# Side-chain replacements in a minibinder against a Bacteroides dehydrogenase

The target was a prephenate dehydrogenase/arogenate dehydrogenase family protein from Bacteroides.

Target sequence: MRILILGAGKMGSFFTDVLSFQHETAVFDVNPHQLRFVYNTYRFTTLDEIKEFEPELVINAATVKYTLEAFRQVLPALPKDCIISDIASVKTGLKKFYEESGFRYVSTHPMFG

Starting binder: MLRVAYDEESNTLTIESEDRELLNALRLVAVGLMMLAEGGEGVTAADVLEAVETEYPDAASIDDEGRLTVKYPQ

Folding the sequences together gives this model.
Amino acid sequence: MRILILGAGKMGSFFTDVLSFQHETAVFDVNPHQLRFVYNTYRFTTLDEIKEFEPELVINAATVKYTLEAFRQVLPALPKDCIISDIASVKTGLKKFYEESGFRYVSTHPMFG
Amino acid sequence: MLRVAYDEESNTLTIESEDRELLNALRLVAVGLMMLAEGGEGVTAADVLEAVETEYPDAASIDDEGRLTVKYPQ
Repeated sequence: MRILILGAGKMGSFFTDVLSFQHETAVFDVNPHQLRFVYNTYRFTTLDEIKEFEPELVINAATVKYTLEAFRQVLPALPKDCIISDIASVKTGLKKFYEESGFRYVSTHPMFG
Repeated sequence: MLRVAYDEESNTLTIESEDRELLNALRLVAVGLMMLAEGGEGVTAADVLEAVETEYPDAASIDDEGRLTVKYPQ
């Protein structure tokens, strides 16, 4: 399937490597320097690249400070039936965001409640 | 169809879908997260791919009815 990973940090790079063996992957980061450390995947800096890719699943691997911002940047470029997900260990504001987004979603890391 | 449920008492996430590739992708993410939490920076992508097939069948399983069950450590 077509999978878009948000953020080219350690977590984004790791999960890109994990997923790229079985899936078609792309990594999005607005900072092209971050993308230099990512291999065996498409590397995007623009929303037009995301639109052309037509992601089926988004995995938000941005750092906890930027998780919501990363989603807000890319949502306008996503197909309406795309599923959105995250790997954040801190989920502050994510539940409300997901419920208001209009997208189907999966949060893969449970929060302590 | 996509259905997601989380049970706090068992720390178990259940994901139902007709999309087997989605369930496979989410299984890889879940196993990767669990392995990073346990093993830290020594864990590689190859370790995750091997573990999904050998070491984590009960902790992150997909049944014949299209249900992924992820049992996070408590």

All structures and binding changes described here were computed predictions, not measurements.

## Phenylalanine in place of Leu28, aspartate in place of Tyr72

Leu28, in the binder's first helix, lay against the target's Val18 and Leu19. Tyr72, near the binder's C-terminus, rested on target Pro110 and hydrogen-bonded to the backbone of Thr108. Modeling suggested that, with both replacements, the binder lost affinity, so the starting design remained the baseline.

Phe28 kept Val18 but exchanged Leu19 for Gln22, while Asp72 lost both tyrosine contacts and only grazed Met111. New contacts elsewhere, including with target Phe112, apparently did not compensate. Either a poorly fitting ring or the short, charged aspartate could have been responsible.

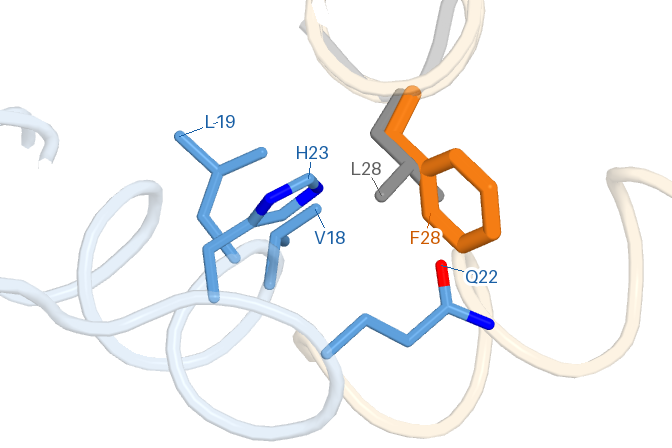
Phenylalanine in place of Leu28 near Val18, Leu19, Gln22 and His23, with the old side chain gray, the new one orange and target residues blue. Only one of the repeated predictions is pictured each time, with dashes for its possible hydrogen bonds; the text goes by what most predictions agree on, which may be fewer bonds.

## Isoleucine in place of Thr12

Thr12, in the binder's second strand, had no consistent contact with the target. The isoleucine mutant was predicted to perform on par with the baseline and was not kept. Isoleucine did not engage the target either, so its extra hydrophobic surface presumably had nothing to bury against.

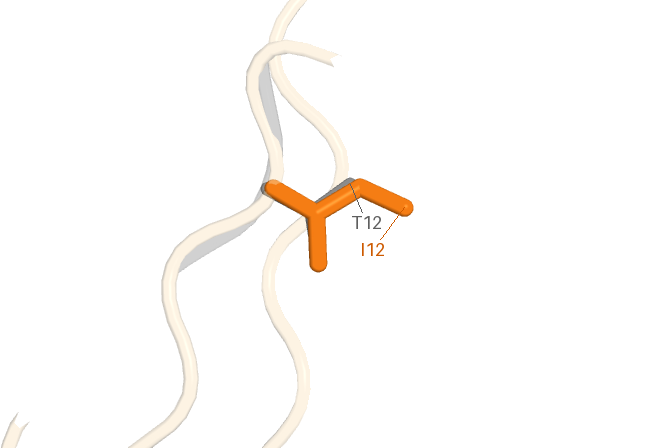
Isoleucine in place of Thr12, with no target residue near enough to draw.

## Serine in place of Leu33

Leu33, in the first helix, touched the target's Phe15 and Ile87. The serine mutant was expected to bind as strongly as the baseline, which stayed unchanged. The small hydroxyl side chain only brushed those two residues, suggesting that the leucine contributed less than its hydrophobic surroundings implied.

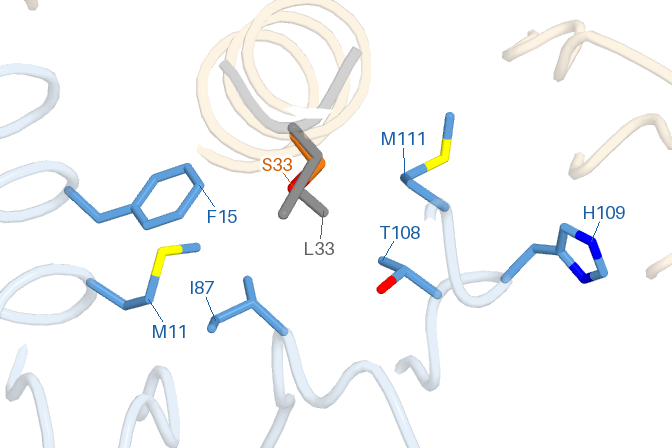
Serine in place of Leu33, with target residues including Phe15, Ile87 and His109.

## Serine in place of Glu8

Glu8 sat in a binder loop, clear of the target. Predicted binding by the serine mutant resembled that of the baseline, and glutamate stayed. Serine also made no contact, and removing a charge away from the interface seemed to matter little.

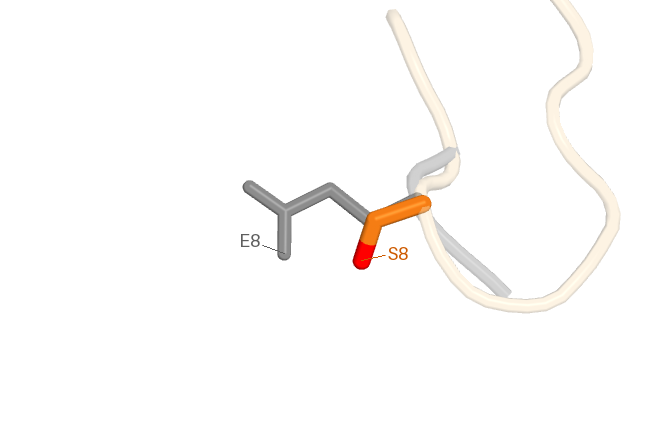
Serine in place of Glu8, with no target residue close enough to show.

## Glycine in place of Met1, asparagine in place of Leu49

The binder's own Met1 had no lasting target contact, while Leu49, in its second helix, leaned on target Phe21. In the models, the binder gained affinity with these replacements, and the mutant became the baseline.

Asn49 stayed against Phe21 and added a hydrogen bond to the backbone of Val18, although binder Val43 lost touch with target Phe14. An amide can offer a hydrogen bond that leucine cannot, which was a plausible source of the gain. Gly1 made no contact, but neither replacement was tested alone.

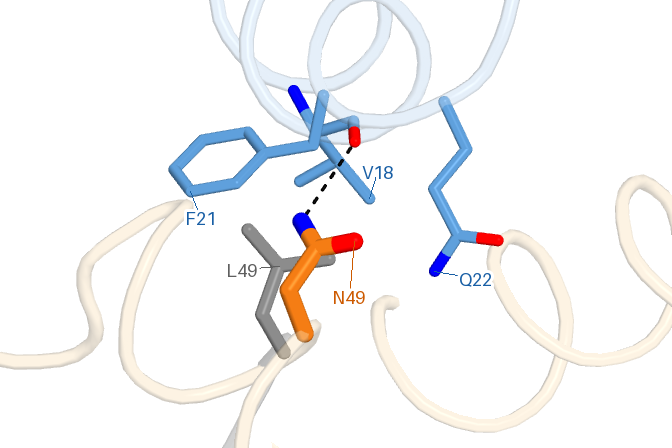
Asparagine in place of Leu49, beside target Val18, Phe21 and Gln22.

## Serine in place of Leu28, leucine in place of Ala45

Leu28 covered the target's Val18 and Leu19, and Ala45, in the binder's second helix, met Asp17 and Val18. This mutant was predicted to perform far worse than the baseline and was discarded.

Ser28 only skimmed Phe15, Val18 and Leu19. Leu45 kept the alanine's partners, but the hydrogen bond from binder Asn49 disappeared. Serine probably left a hydrophobic patch poorly covered, and the bulkier leucine may have shifted the second helix; the two effects could not be separated.

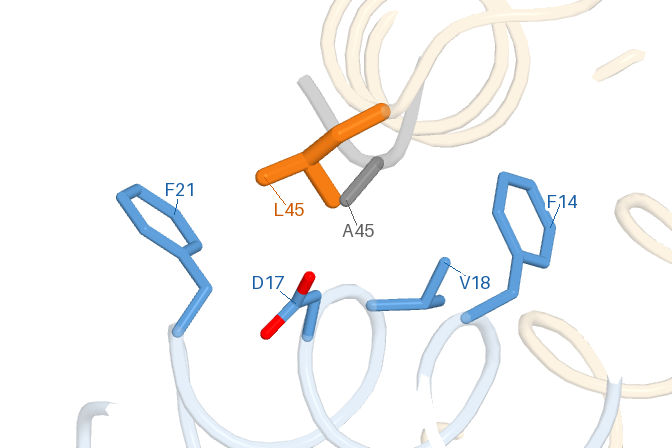
Leucine in place of Ala45, among target Phe14, Asp17, Val18 and Phe21.

## Alanine in place of Pro57

Pro57 lay in a binder loop and did not engage the target. The alanine mutant was computed to bind more strongly than the baseline and was carried forward in its place.

Ala57 made no contact either. Elsewhere, binder Val29 and Val43 regained contact with target Phe15 and Phe14, respectively, while a salt bridge from binder Glu41 to target Lys10 was lost. Removing proline's backbone constraint may have let the binder settle differently, but no local contact explained the gain.

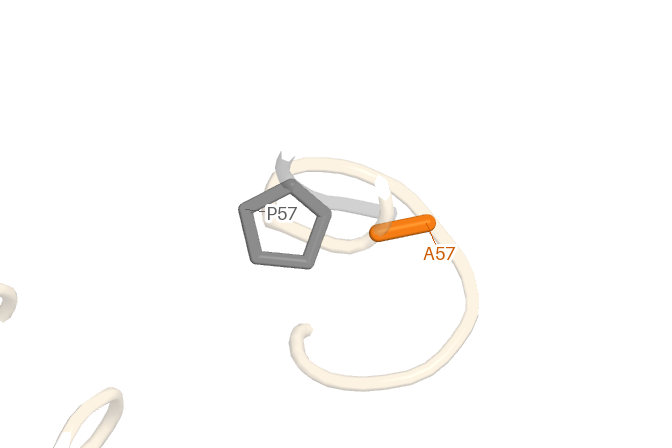
Alanine in place of Pro57, with no target residue within drawing range.

## Asparagine in place of Asp19

Asp19, in the loop before the binder's first helix, only grazed the target's Met1. Modeled binding by the asparagine mutant was similar to the baseline's, and it was set aside. The amide made the same glancing contact, so the charge appeared unimportant.

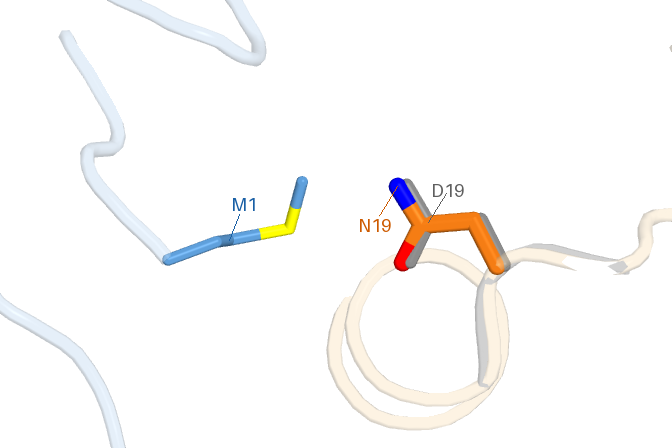
Asparagine in place of Asp19, near target Met1.

## Glutamate in place of Leu2, methionine in place of Leu33

Leu2, near the binder's N-terminus, lay against target Ile83, Arg104 and Val106. In this baseline Leu33 touched His109 as well as Phe15 and Ile87. Modeling suggested that the binder retained its affinity, and neither replacement was kept.

Glu2 gave up Ile83 but held Val106 and formed a salt bridge with Arg104. Met33 kept Phe15 and exchanged its other partners for Met11 and Met111. Both positions seemed to trade one set of interactions for another of similar value.

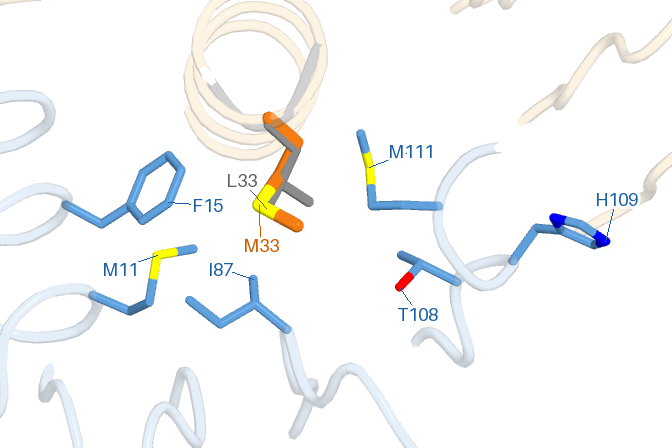
Methionine in place of Leu33, with target residues including Met11, Phe15, Ile87 and Met111.

## Alanine in place of Asn24, lysine in place of Ala25

These neighbors in the binder's first helix both met target His23, Asn24 through a hydrogen bond and Ala25 through close packing. The mutant fared far worse than the baseline in the prediction and was dropped.

Ala24 lost contact with the target. Lys25 hydrogen-bonded to His23 and reached Ile3 and Leu19, while binder Val29 came away from Phe15. Forcing a long, charged side chain among hydrophobic residues may have cost more than the added contacts returned, though the missing asparagine could also have contributed.

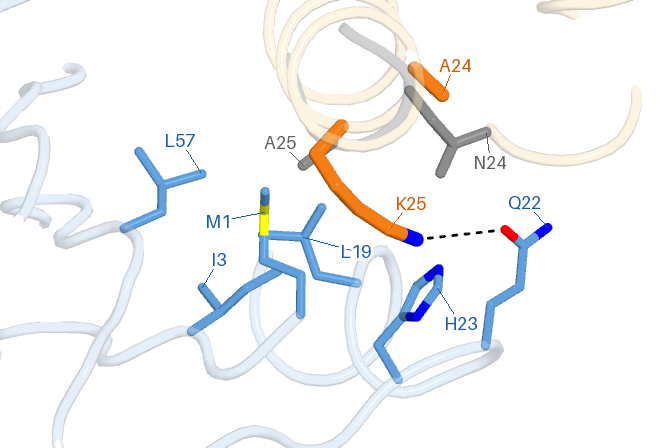
Alanine in place of Asn24 and lysine in place of Ala25, with target residues including Ile3, Leu19 and His23.

## Glycine in place of Ala45, leucine in place of Ala46

In the binder's second helix, Ala45 touched target Asp17 and Val18, and Ala46 touched Phe21. The mutant was expected to bind about as well as the baseline, which was retained.

Gly45 made a backbone hydrogen bond to Asp17, Leu46 stayed against Phe21, and binder Asn49 gained a hydrogen bond to Gln22. These may have offset the lost methyl group at position 45 and glycine's low preference for helices.

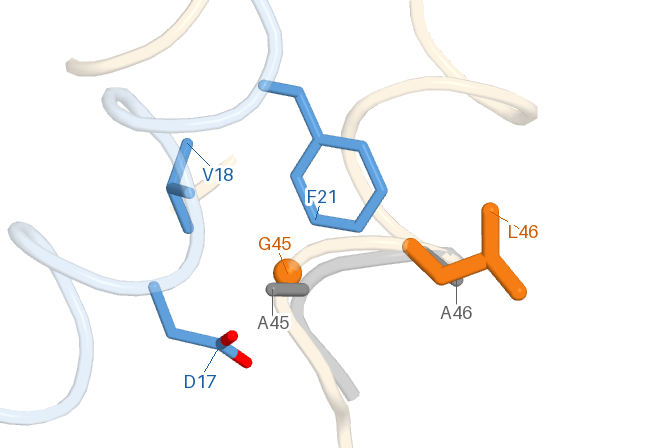
Glycine in place of Ala45 and leucine in place of Ala46, beside target Asp17, Val18 and Phe21.

## Asparagine in place of Asp19, aspartate in place of Glu65

Both were binder loop residues: Asp19 brushed target Met1, and Glu65 had no regular partner on the target. Predicted binding resembled the baseline's, and the pair was not adopted. Asn19 still brushed Met1 and Asp65 stayed clear, as might be expected of conservative changes outside the main interface.

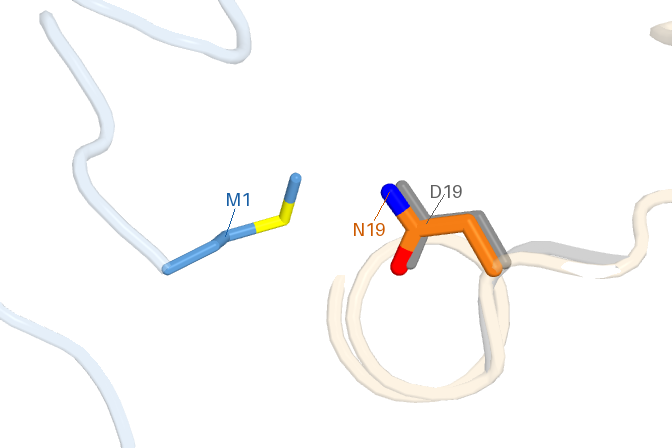
Asparagine in place of Asp19, shown with target Met1.

## Methionine in place of Leu33

Binder Leu33, in contact with target Phe15, Ile87 and His109, was now replaced alone. The models indicated that the binder retained its affinity, and leucine stayed.

Met33 touched Met11, Phe15, Ile87 and Met111, while binder Leu2 slipped off Arg104. The flexible side chain reached further without evident benefit, again suggesting a permissive position.

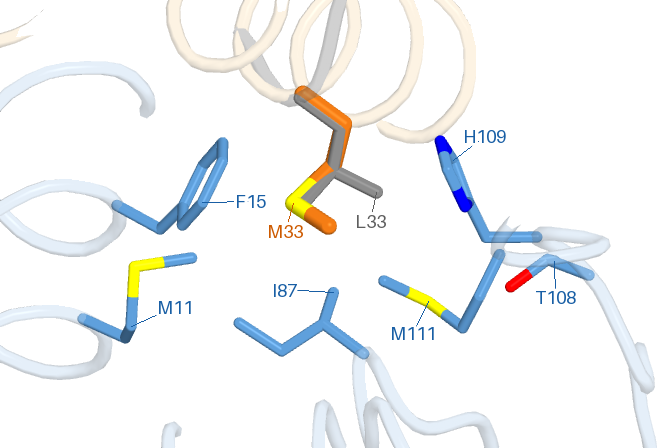
Methionine in place of Leu33, near target Met11, Phe15, Ile87 and Met111.

## Phenylalanine in place of Ile15, arginine in place of Tyr72

Ile15, in the binder's second strand, rested on target Val106, and Tyr72 held Pro110 and the Thr108 backbone. The mutant was predicted to perform on par with the baseline and was not carried forward.

Phe15 of the binder kept Val106. Arg72 hydrogen-bonded to the Met111 backbone and lay along Met111 and Phe112. Binder Tyr6, Leu13 and Ala30 also gained contacts with that stretch, while Leu2 lost Arg104 and Val4 lost Val106. Arginine, like tyrosine, is long and can donate a hydrogen bond, which perhaps let it substitute where aspartate had made little contact.

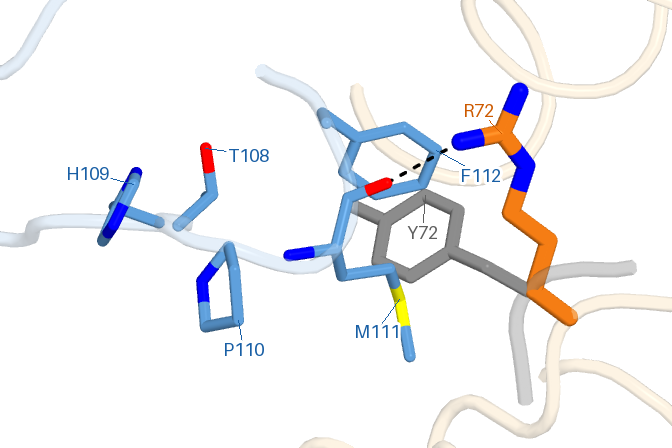
Arginine in place of Tyr72, alongside target Thr108, Pro110, Met111 and Phe112.

## Glutamine in place of Asn24

Binder Asn24 hydrogen-bonded to target His23. The glutamine mutant was computed to bind about as strongly as the baseline, which stood.

The longer amide lost that bond and only skimmed Gln22 and His23, and binder Val29 again left Phe15. Both interactions therefore looked dispensable, pointing to Lys25 as the likelier cause of the earlier large loss, without proving it.

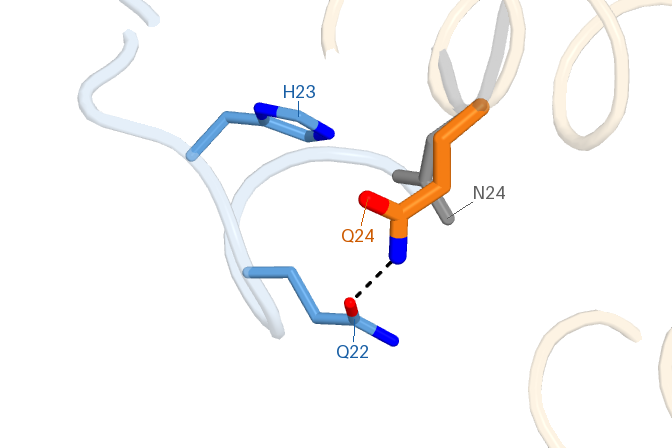
Glutamine in place of Asn24, next to target Gln22 and His23.

## Asparagine in place of Leu33

Binder Leu33 sat against target Phe15, Ile87 and His109. Modeled binding by the asparagine mutant matched the baseline's, so nothing changed. Asn33 kept Phe15 and picked up Phe112 while losing the other partners. Together with serine and methionine, it suggested that neither size nor polarity mattered much here.

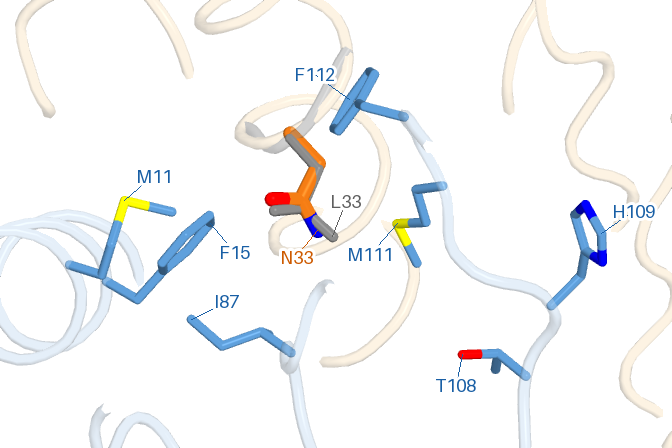
Asparagine in place of Leu33, with target residues including Phe15, Ile87 and Phe112.

## Leucine in place of Val43

Val43, in the loop before the binder's second helix, touched target Phe14. Modeling suggested that affinity held steady with leucine, and valine was kept. Leu43 met the same ring, while binder Val29 lost Phe15. Either aliphatic side chain seemed adequate, with no reward for the extra carbon.

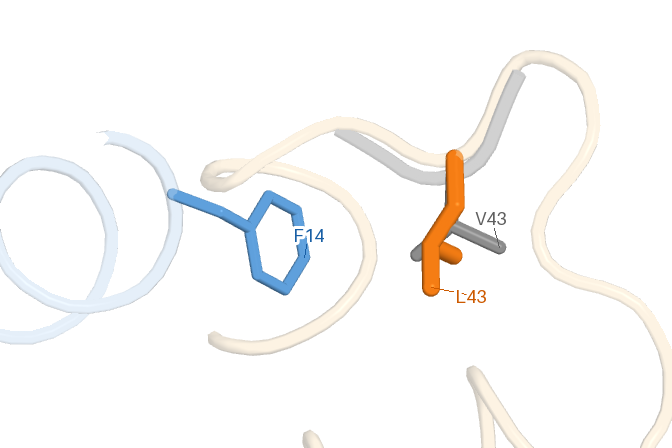
Leucine in place of Val43, beside target Phe14.

## The final design and what the target favored

The best design carried glycine in place of Met1, asparagine in place of Leu49 and alanine in place of Pro57. Its interface was confidently modeled, and it was predicted to bind better than the starting design.

Final binder: GLRVAYDEESNTLTIESEDRELLNALRLVAVGLMMLAEGGEGVTAADVNEAVETEYADAASIDDEGRLTVKYPQ

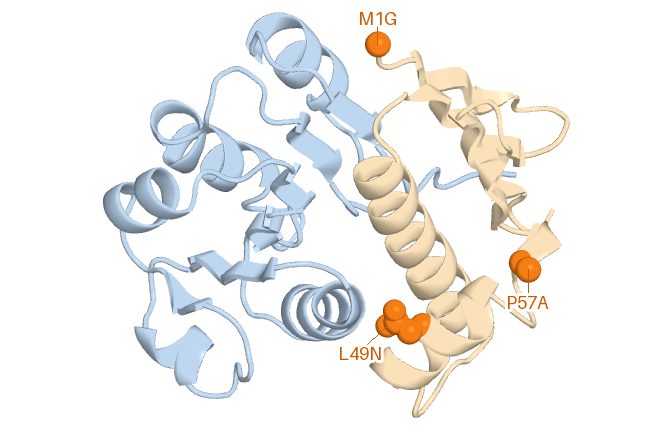
The final complex, with the target pale blue, the binder pale orange and the side chains that differ from the start as orange spheres.

The predictions favored a largely hydrophobic interface. Binder Leu28, Val29, Leu36, Val43 and Val48 covered the target's helical surface around Phe14, Phe15, Val18 and Leu19. Leu22 met target Leu57 and Ile83, while Leu13, Ile15 and Leu26 covered Val106 and Thr108. Many of these were never varied, so their importance was inferred from contacts alone.

Around that core, the models favored asparagine at binder position 49, able to hydrogen-bond to the Val18 backbone, in combination with Gly1. They also favored alanine over proline at 57, apparently indirectly. Position 72 seemed to suit a long hydrogen-bond donor, tyrosine or arginine, reaching the target's Thr108 to Phe112 loop. Position 33 accepted both polar and hydrophobic residues, and added contacts alone did not reliably improve predicted binding.

The safest reading was to keep leucine at 28 and small residues at 25 and 45. Phenylalanine or serine at 28, lysine at 25, leucine at 45 and aspartate at 72 looked best avoided, although each was tested only alongside another replacement.